# Mutating an antibody Fv against a mussel protein

The target is the Rho termination factor N-terminal domain-containing protein of Mytilus galloprovincialis.

Target sequence: MAFDAGKFLKTPDLESFDNLKKEELVLLAKHLKLDFKVSMRKQIIKNLVIDKLVDAEILGEEALELKVENVDAFKLKQLELEHELKIKRTGNEGKVGDGENKRKRR

Starting Fv, numbered sequentially along each chain: VH: QVQLVQSGAEVKKPGASVKVSCETSGYTFTKNAISWVRQAPGHGLEWMGWIIPKLGITNYAQKLQGRVTMTTDTSTSTAYMELRSLRSDDTAVYYCARESRRTGSMEYWGQGTLVTVSS VL: DIQMTQSPSSVSASVGDRVTITCRASQGVSNDLAWFQHKPGKAPKLLIYAASSLQSGVPSRFSGSGSGTDFTLTISSLQPEDFATYYCQQLYSDPETFGQGTRLEIK

Predicted complex (target, then binder):
């Protein structure tokens, strides 16, 4: 296993933190027992972790500068609504409208 | 300048518990993890585990899991290690150590606390 | 768990001798390896961190080398105060295991 959340927290480094991949942030957030969903965007999870680590004095307050102002909850809600509308539209159109190579989506 | 001062020697009977304190000074307590290491007579150094102050996140040696609890009190800059259900083979000198934030190495050590477990 | 095996278990040497102690990890630990000196009645003292970096205040006659699985502590010219037990410790993964120790005695 490449990422060790406990070791990271013992020897914290702001540059290393800023460079964490989403999967590593997820492991860290789980280790910190934060309330989050894995489906959240990377920056939302990162903001939650930053707040926790600053509160716990693991990182200094300069880490708050790595937060992107709350990923706009309004924008996130709009994206969720657009996703719901896309699902309803896809259900009505059937497979012809999808094109034929559905396997190319990741 | 950095100092770790441990509580005094203790004599315990099997089945009892012991709580060793490690009072720190000369640095910001919350910035560094605290490790605990013990040495039984005639044996080498044995890693027991570590604690991250304020977060309270710990990792313990598996042989001690369920019997050991490490805690901190940030208001007094003090770390604690409690070992329960003592056995005679828990007789040892117990050390606390402050880890480097950069490397995790145990740079500063307490003076040690002898815990003797005898029936 | 990563086992750390030191060699020799003990060594008898004279003041002025060059002494080499080795430490082998059961799996790779990168350069996350520390060396300690331990004298009876005293706390362990960190000598070397990151395999080869000399801790502040430690005499330059102490040096460390190696990476991965094979590590060496060298004392270039033994002094009377160097008679002690020496331990390696891997810091790569928990449990952060120590070697069994090497006792260095006066010949």
């Amino acid at each position: 296993m490449a990422f060790d959340a406990g070791k990271f927290l013992k020897t914290p480094d702001l540059e290393s933190f800023d460079n964490l991949k989403k999967e590593e942030l997820v492991l860290l957030a789980k280790h910190l027992k934060l309330d989050f969903k894995v489906s959240m965007r990377k920056q939302i999870i990162k903001n939650l972790v930053i707040d926790k680590l600053v509160d716990a004095e693991i990182l200094g307050e300069e880490a708050l500068e790595l937060k992107v102002e709350n990923v706009d909850a309004f924008k996130l809600k709009q994206l969720e609504l657009e996703h719901e509308l896309k699902i309803k539209r896809t259900g009505n159109e059937g497979k012809v409208g999808d094109g034929e190579n559905k396997r190319k989506r990741r | 300048q950095v100092q770790l001062v441990q509580s005094g020697a203790e004599v315990k009977k099997p089945g009892a518990s012991v709580k060793v304190s490690c009072e720190t000074s000369g640095y910001t307590f919350t910035k560094n993890a605290i490790s605990w290491v013990r040495q039984a007579p005639g044996h080498g150094l044995e890693w027991m585990g570590w604690i991250i102050p304020k977060l309270g996140i710990t990792n313990y040696a598996q042989k001690l899991q369920g019997r050991v609890t490490m805690t901190t009190d940030t208001s007094t800059s003090t770390a604690y290690m409690e070992l329960r259900s003592l056995r005679s083979d828990d007789t040892a000198v117990y050390y606390c150590a402050r880890e480097s934030r950069r490397t995790g190495s145990m740079e500063y050590w307490g003076q040690g606390t002898l815990v003797t477990v005898s029936s | 768990d990563i086992q750390m095996t030191q060699s020799p278990s003990s060594v008898s040497a004279s003041v002025g001798d060059r002494v080499t102690i080795t430490c082998r990890a059961s799996q790779g630990v990168s350069n996350d390896l520390a060396w300690f000196q331990h004298k009876p009645g005293k706390a362990p003292k960190l000598l070397i961190y990151a395999a080869s970096s000399l801790q502040s205040g430690v005499p330059s006659r102490f040096s460390g080398s190696g990476s991965g699985t094979d590590f060496t502590l060298t004392i270039s010219s033994l002094q009377p105060e160097d008679f002690a037990t020496y331990y390696c410790q891997q810091l790569y993964s928990d449990p952060e295991t120590f070697g069994q120790g090497t006792r260095l005695e006066i010949k």

All structures and effects on binding reported here were computed, not measured in an experiment.

## 1. VH G104->M

The VH G104->M variant's predicted engagement with the target faded sharply. In the parent, here the starting design, this CDR-H3 glycine only grazed target T11. With methionine, the complex could not be modelled reliably, so there were no new contacts to interpret. Glycine takes little room and allows backbone angles that other residues disfavor, so methionine may have crowded the interface or reshaped the loop.

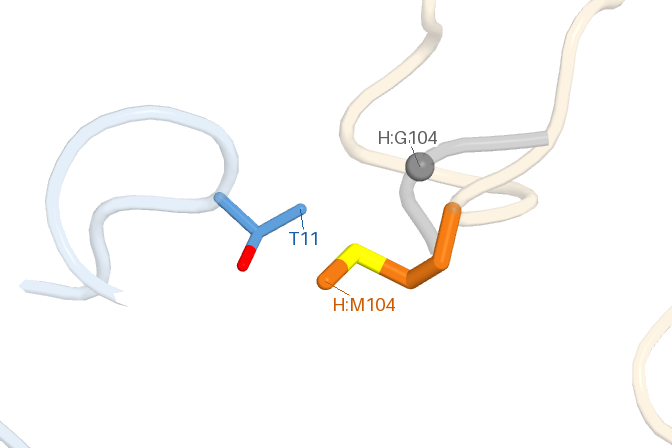
VH G104->M laid onto the parent's pose near target T11, with the old side chain in gray, the new one in orange and the target in blue. Dashes in these pictures mark polar contacts in a single prediction; only those that persist from model to model count as bonds in the text.

## 2. VH R101->L

For the VH R101->L variant, the computed affinity declined. The CDR-H3 arginine had rested against target P12 and hydrogen-bonded to the backbone of target I58. Leucine only brushed target K10, T11 and P12, and a new contact between VH L55 and target L9 did not compensate. Arginine combines a long aliphatic stem with a polar tip, and the shorter, wholly nonpolar leucine probably could replace neither its reach nor its hydrogen bond.

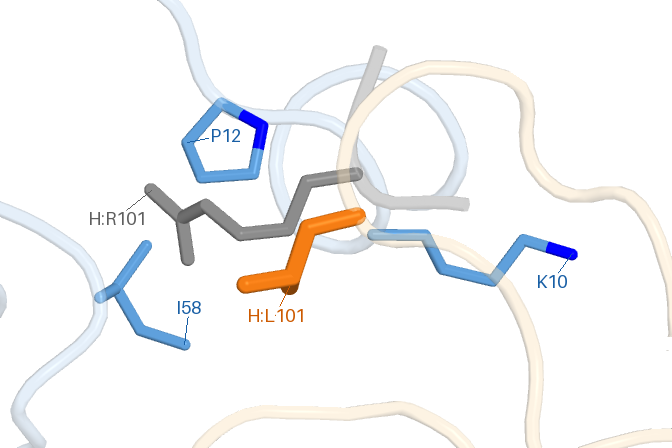
VH R101->L with target K10, P12 and I58.

## 3. VH R102->H

VH R102->H was predicted to make essentially no difference, and the parent was kept. Both side chains made only glancing contact with target T11, while VH L55 again picked up target L9. Unlike its neighbor in CDR-H3, this arginine seemed to contribute little. Adjacent residues in a loop can have very different jobs.

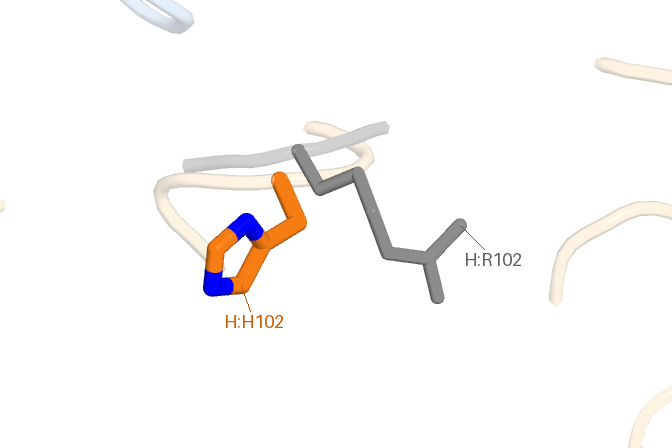
VH R102->H, with no target residue near enough to be drawn.

## 4. VH W50->F

The VH W50->F variant was predicted to bind far less tightly than the parent. The CDR-H2 tryptophan had lain against G6 and K10, on one helix of the target. Phenylalanine kept K10 but no longer reached G6, and VH A33 also lost its contact with K10. A glycine leaves a helix's backbone exposed, which suits a broad, flat ring. The smaller ring probably left that surface uncovered and loosened the fit around the lysine.

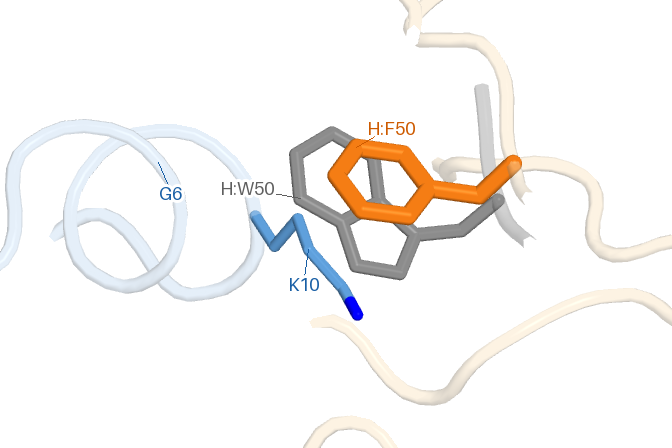
VH W50->F with target G6 and K10.

## 5. VH L55->F

With VH L55->F, modelled engagement with the target weakened. The CDR-H2 leucine had nestled among target L32, A56 and I58, a hydrophobic patch. Phenylalanine kept these and added target L53, but there were costs elsewhere. VH T30 lost its hydrogen bond and packing with target E57, VH K54 lost its hydrogen bond to the backbone of target D55, and VL D94 came close to the like-charged target D4. The larger ring may have nudged the whole Fv out of position.

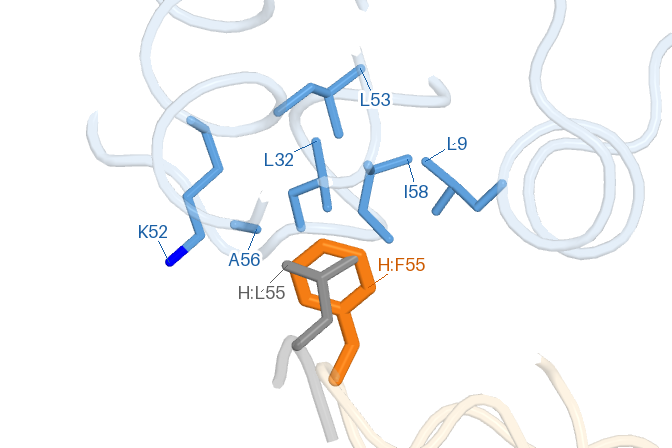
VH L55->F among target L9, L32, K52, L53, A56 and I58.

## 6. VL D94->L

For the VL D94->L variant, the predicted affinity fell. The CDR-L3 aspartate had formed a salt bridge with target K7, whereas leucine merely skimmed target D4. The lysine changed partners, losing VL E96 as well but gaining a salt bridge with VL D32 and a hydrogen bond to the backbone of VL Y92. The decline could have reflected either the lost charge or a nonpolar side chain in charged surroundings.

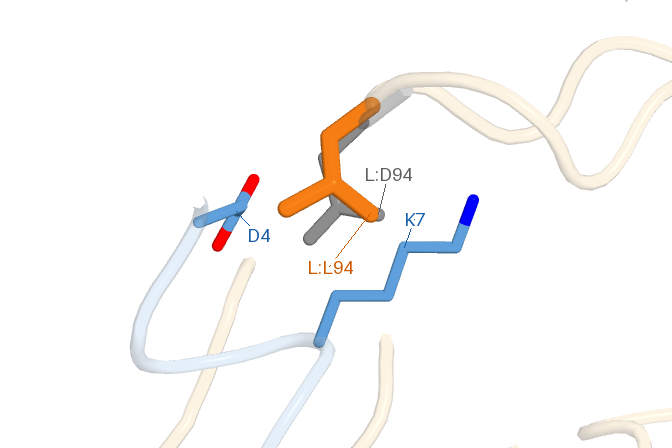
VL D94->L with target D4 and K7.

## 7. VL D94->S

The computed call on VL D94->S was no real difference, so the parent stayed. Serine made no lasting contact with the target, and target K7 again traded VL D94 and E96 for VL D32. Since serine removed the same charge without a clear penalty, the aspartate's salt bridge appeared replaceable. Leucine's bulk or hydrophobicity was therefore the likelier problem in the previous variant.

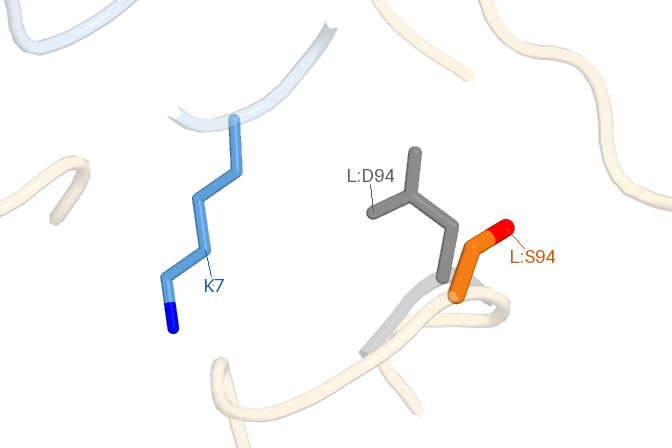
VL D94->S with target K7.

## 8. VL D32->E

The VL D32->E variant was predicted to bind more tightly and became the new parent. In the old parent, this CDR-L1 aspartate had no consistent contact with the target. Glutamate, longer by one methylene, formed a salt bridge with target K7. The lysine gave up VL D94 and E96, and its hydrogen bond moved from the backbone of VL L91 to that of VL Y92. VH L55 also gained target L9. The extra reach probably let K7 settle into a better position, suggesting that the placement of a charge mattered more than the number of partners.

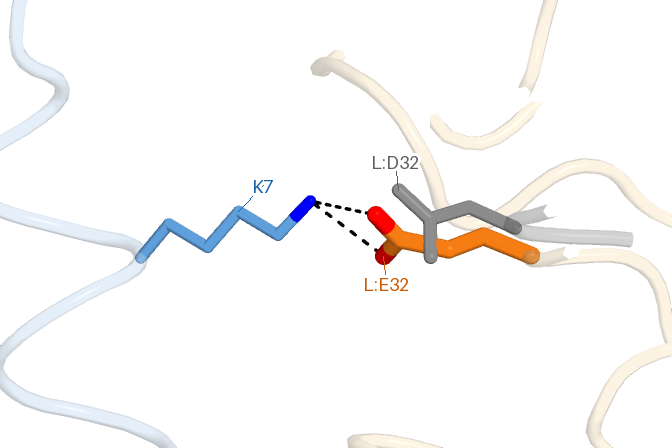
VL D32->E with target K7.

## 9. VH T30->S

The VH T30->S variant's modelled engagement strengthened, and the mutation was carried forward alongside VL E32. In CDR-H1, threonine and serine each hydrogen-bonded to target E57 and lay against it, so the contacts did not explain the gain. Removing threonine's methyl group may have eased the local fit beside this target loop.

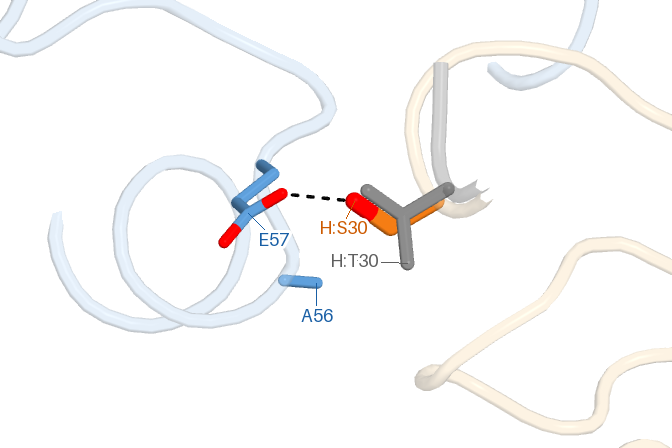
VH T30->S with target A56 and E57.

## 10. VH I57->T

For the VH I57->T variant, the expected affinity dropped. The CDR-H2 isoleucine had leaned on H31 and L32, in a target helix, and threonine retained only H31. Both residues branch at the beta carbon, but threonine is shorter and polar. It probably covered this edge of the hydrophobic patch less well.

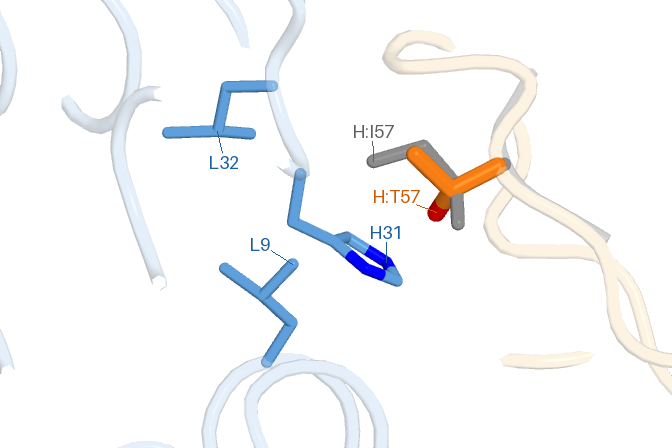
VH I57->T with target L9, H31 and L32.

## 11. VH T103->S

VH T103->S left predicted binding about where it was and was not adopted. Either residue at this CDR-H3 position lay just at the fringe of target T11. The same chemical change had helped at VH position 30, but here the methyl group apparently mattered little.

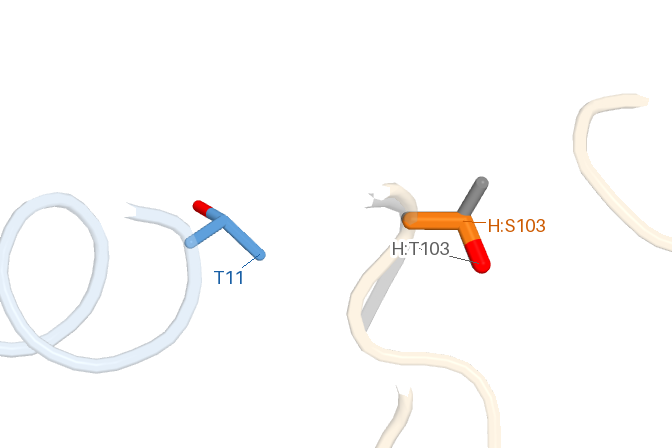
VH T103->S with target T11.

## 12. VL E96->Q

The VL E96->Q variant was predicted to bind about as tightly as the parent, which was retained. The CDR-L3 glutamate had made a salt bridge with target K10, while the similarly shaped but neutral glutamine hardly met it. The loss may have been cheap because VH E99 also paired with that lysine.

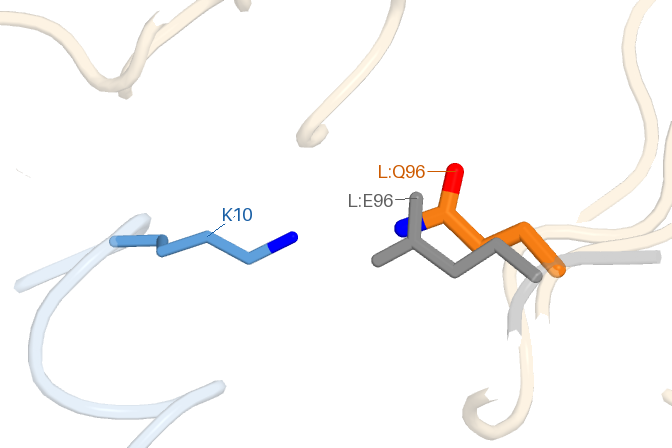
VL E96->Q with target K10.

## 13. VH E99->L

Predicted engagement intensified with VH E99->L, and this variant became the parent. The CDR-H3 glutamate had both lain against target K10 and formed a salt bridge with it. Leucine kept the packing, and VL D94 took up a salt bridge with K10, joining VL E96. In CDR-H2, VH I52 gained target I58 and VH I57 gained target L9, while VH L55 lost target I58 and VH K54 lost its salt bridge with target E57.

A lysine is a hydrocarbon chain with a charged tip. Leucine plausibly suited the chain and avoided the cost of stripping water from a carboxylate, leaving the VL acids to satisfy the tip.

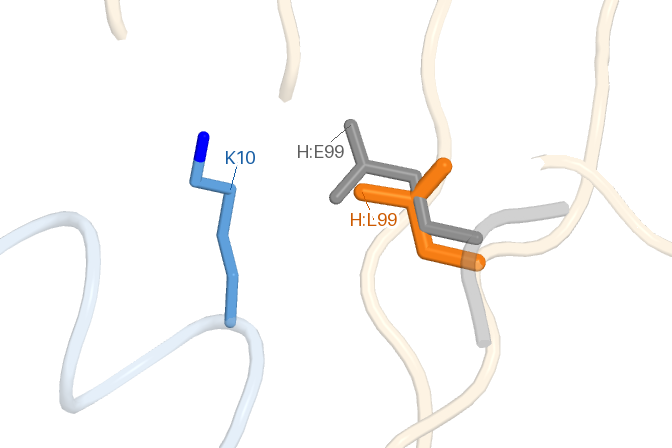
VH E99->L with target K10.

## 14. VH L99->W

For the VH L99->W variant, the modelled affinity declined. Like leucine, tryptophan sat against target K10, and it added hydrogen bonds to that residue's backbone and to target T11. VH K54 regained target E57, and target I58 passed from VH I52 back to VH L55. The large ring may have undone the closer fit that leucine allowed, at a cost the new hydrogen bonds did not repay.

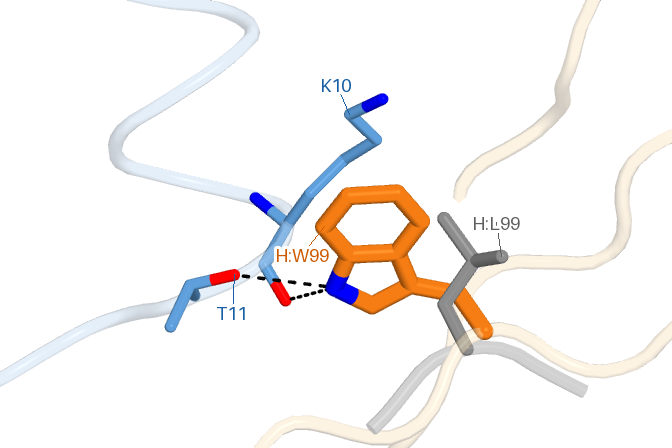
VH L99->W with target K10 and T11.

## 15. VH I52->Y

The prediction for VH I52->Y was far worse than for the parent. This CDR-H2 isoleucine had touched target L9, K10 and I58, and tyrosine let go of K10. VH A33 also lost K10, and VH L55 and I57 both lost target L9. Restored contacts from VH K54 to target E57 and from VH L55 to target I58 did not make up for this. Tyrosine was probably too large for so central a position and pushed its neighbors away from the target helix.

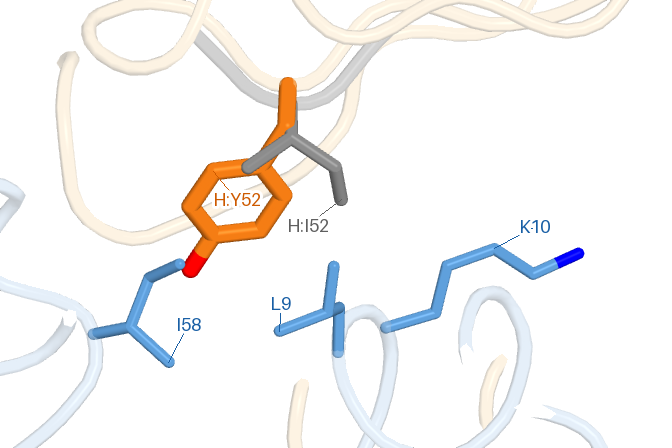
VH I52->Y with target L9, K10 and I58.

## 16. VH L55->F

VH L55->F, now made in the updated parent, was predicted to bind far less tightly. Leucine here contacted target L9, L32, K52 and A56. Phenylalanine gave up L9, kept the rest and added target L53 and I58. The neighboring hydrogen bonds survived this time, so their loss could not be the whole explanation in variant 5. A poor fit of the rigid ring in this patch would account for both results, although the contacts alone did not show why the penalty was so large.

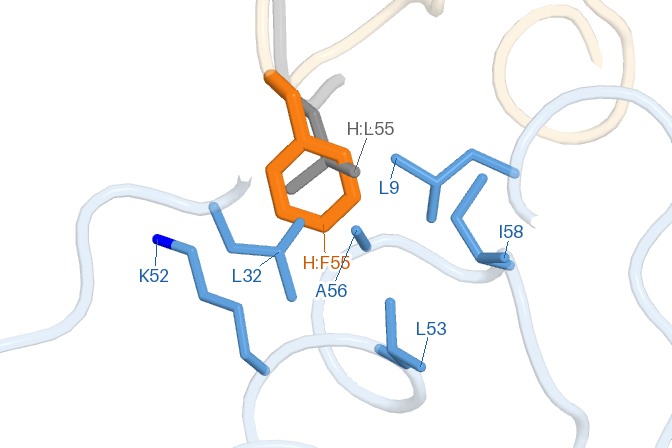
VH L55->F in the updated parent, among target L9, L32, K52, L53, A56 and I58.

## 17. VH S30->G

With VH S30->G, predicted engagement remained steady, and serine was kept. By this stage serine lay against target E57 without a hydrogen bond, whereas glycine made one through its backbone. VH T28 and K54 also came against E57, with K54 restoring its salt bridge, while VH I57 lost target L9. The hydroxyl thus seemed dispensable, consistent with small size being what helped here.

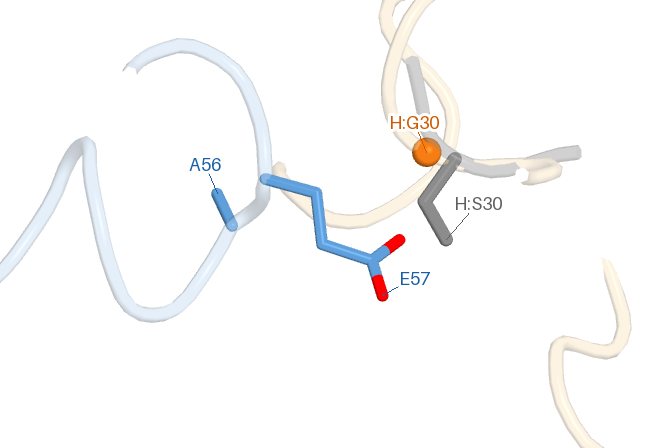
VH S30->G with target A56 and E57.

## The resulting design

The best design overall was variant 13, carrying VL D32->E, VH T30->S and VH E99->L. It was predicted to bind far better than the starting Fv, with a confidently modelled interface.

Final sequence: VH: QVQLVQSGAEVKKPGASVKVSCETSGYTFSKNAISWVRQAPGHGLEWMGWIIPKLGITNYAQKLQGRVTMTTDTSTSTAYMELRSLRSDDTAVYYCARLSRRTGSMEYWGQGTLVTVSS VL: DIQMTQSPSSVSASVGDRVTITCRASQGVSNELAWFQHKPGKAPKLLIYAASSLQSGVPSRFSGSGSGTDFTLTISSLQPEDFATYYCQQLYSDPETFGQGTRLEIK

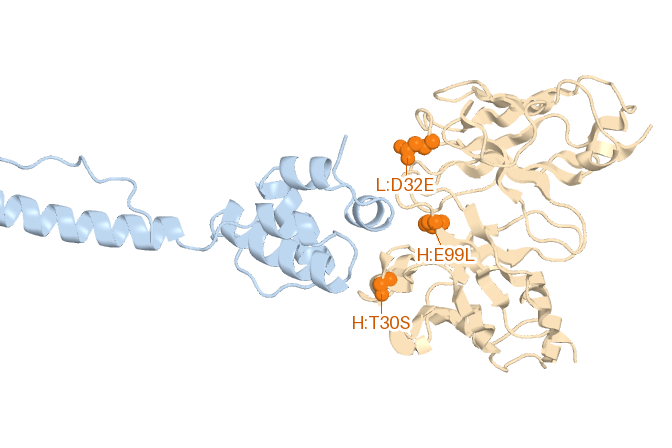
The final complex, with the target in pale blue, the Fv in pale orange and the mutated side chains as orange spheres.

## What the target wants from a binder

The predictions favored surrounding target K10 with nonpolar side chains and leaving its charge to nearby acids. Tryptophan at VH 50, isoleucine at VH 52 and leucine at VH 99 supplied the packing, with VH A33 alongside, while VL D94 and E96 met the tip. Target K7 was best served by the reach of glutamate at VL 32.

On the hydrophobic surface around target L9, L32 and A56, the predictions favored aliphatic residues, leucine at VH 55 and isoleucine at VH 57. They also favored arginine at VH 101 for target P12 and the I58 backbone, a small residue at VH 30 beside target E57, and glycine at VH 104. VH 102 and 103 tolerated the modest changes tried.

The predictions disfavored large aromatic rings at VH 52, 55 and 99, smaller side chains at VH 50, 57 and 101, methionine at VH 104 and leucine at VL 94. Overall, they favored a close fit and well-placed charges over simply adding contacts.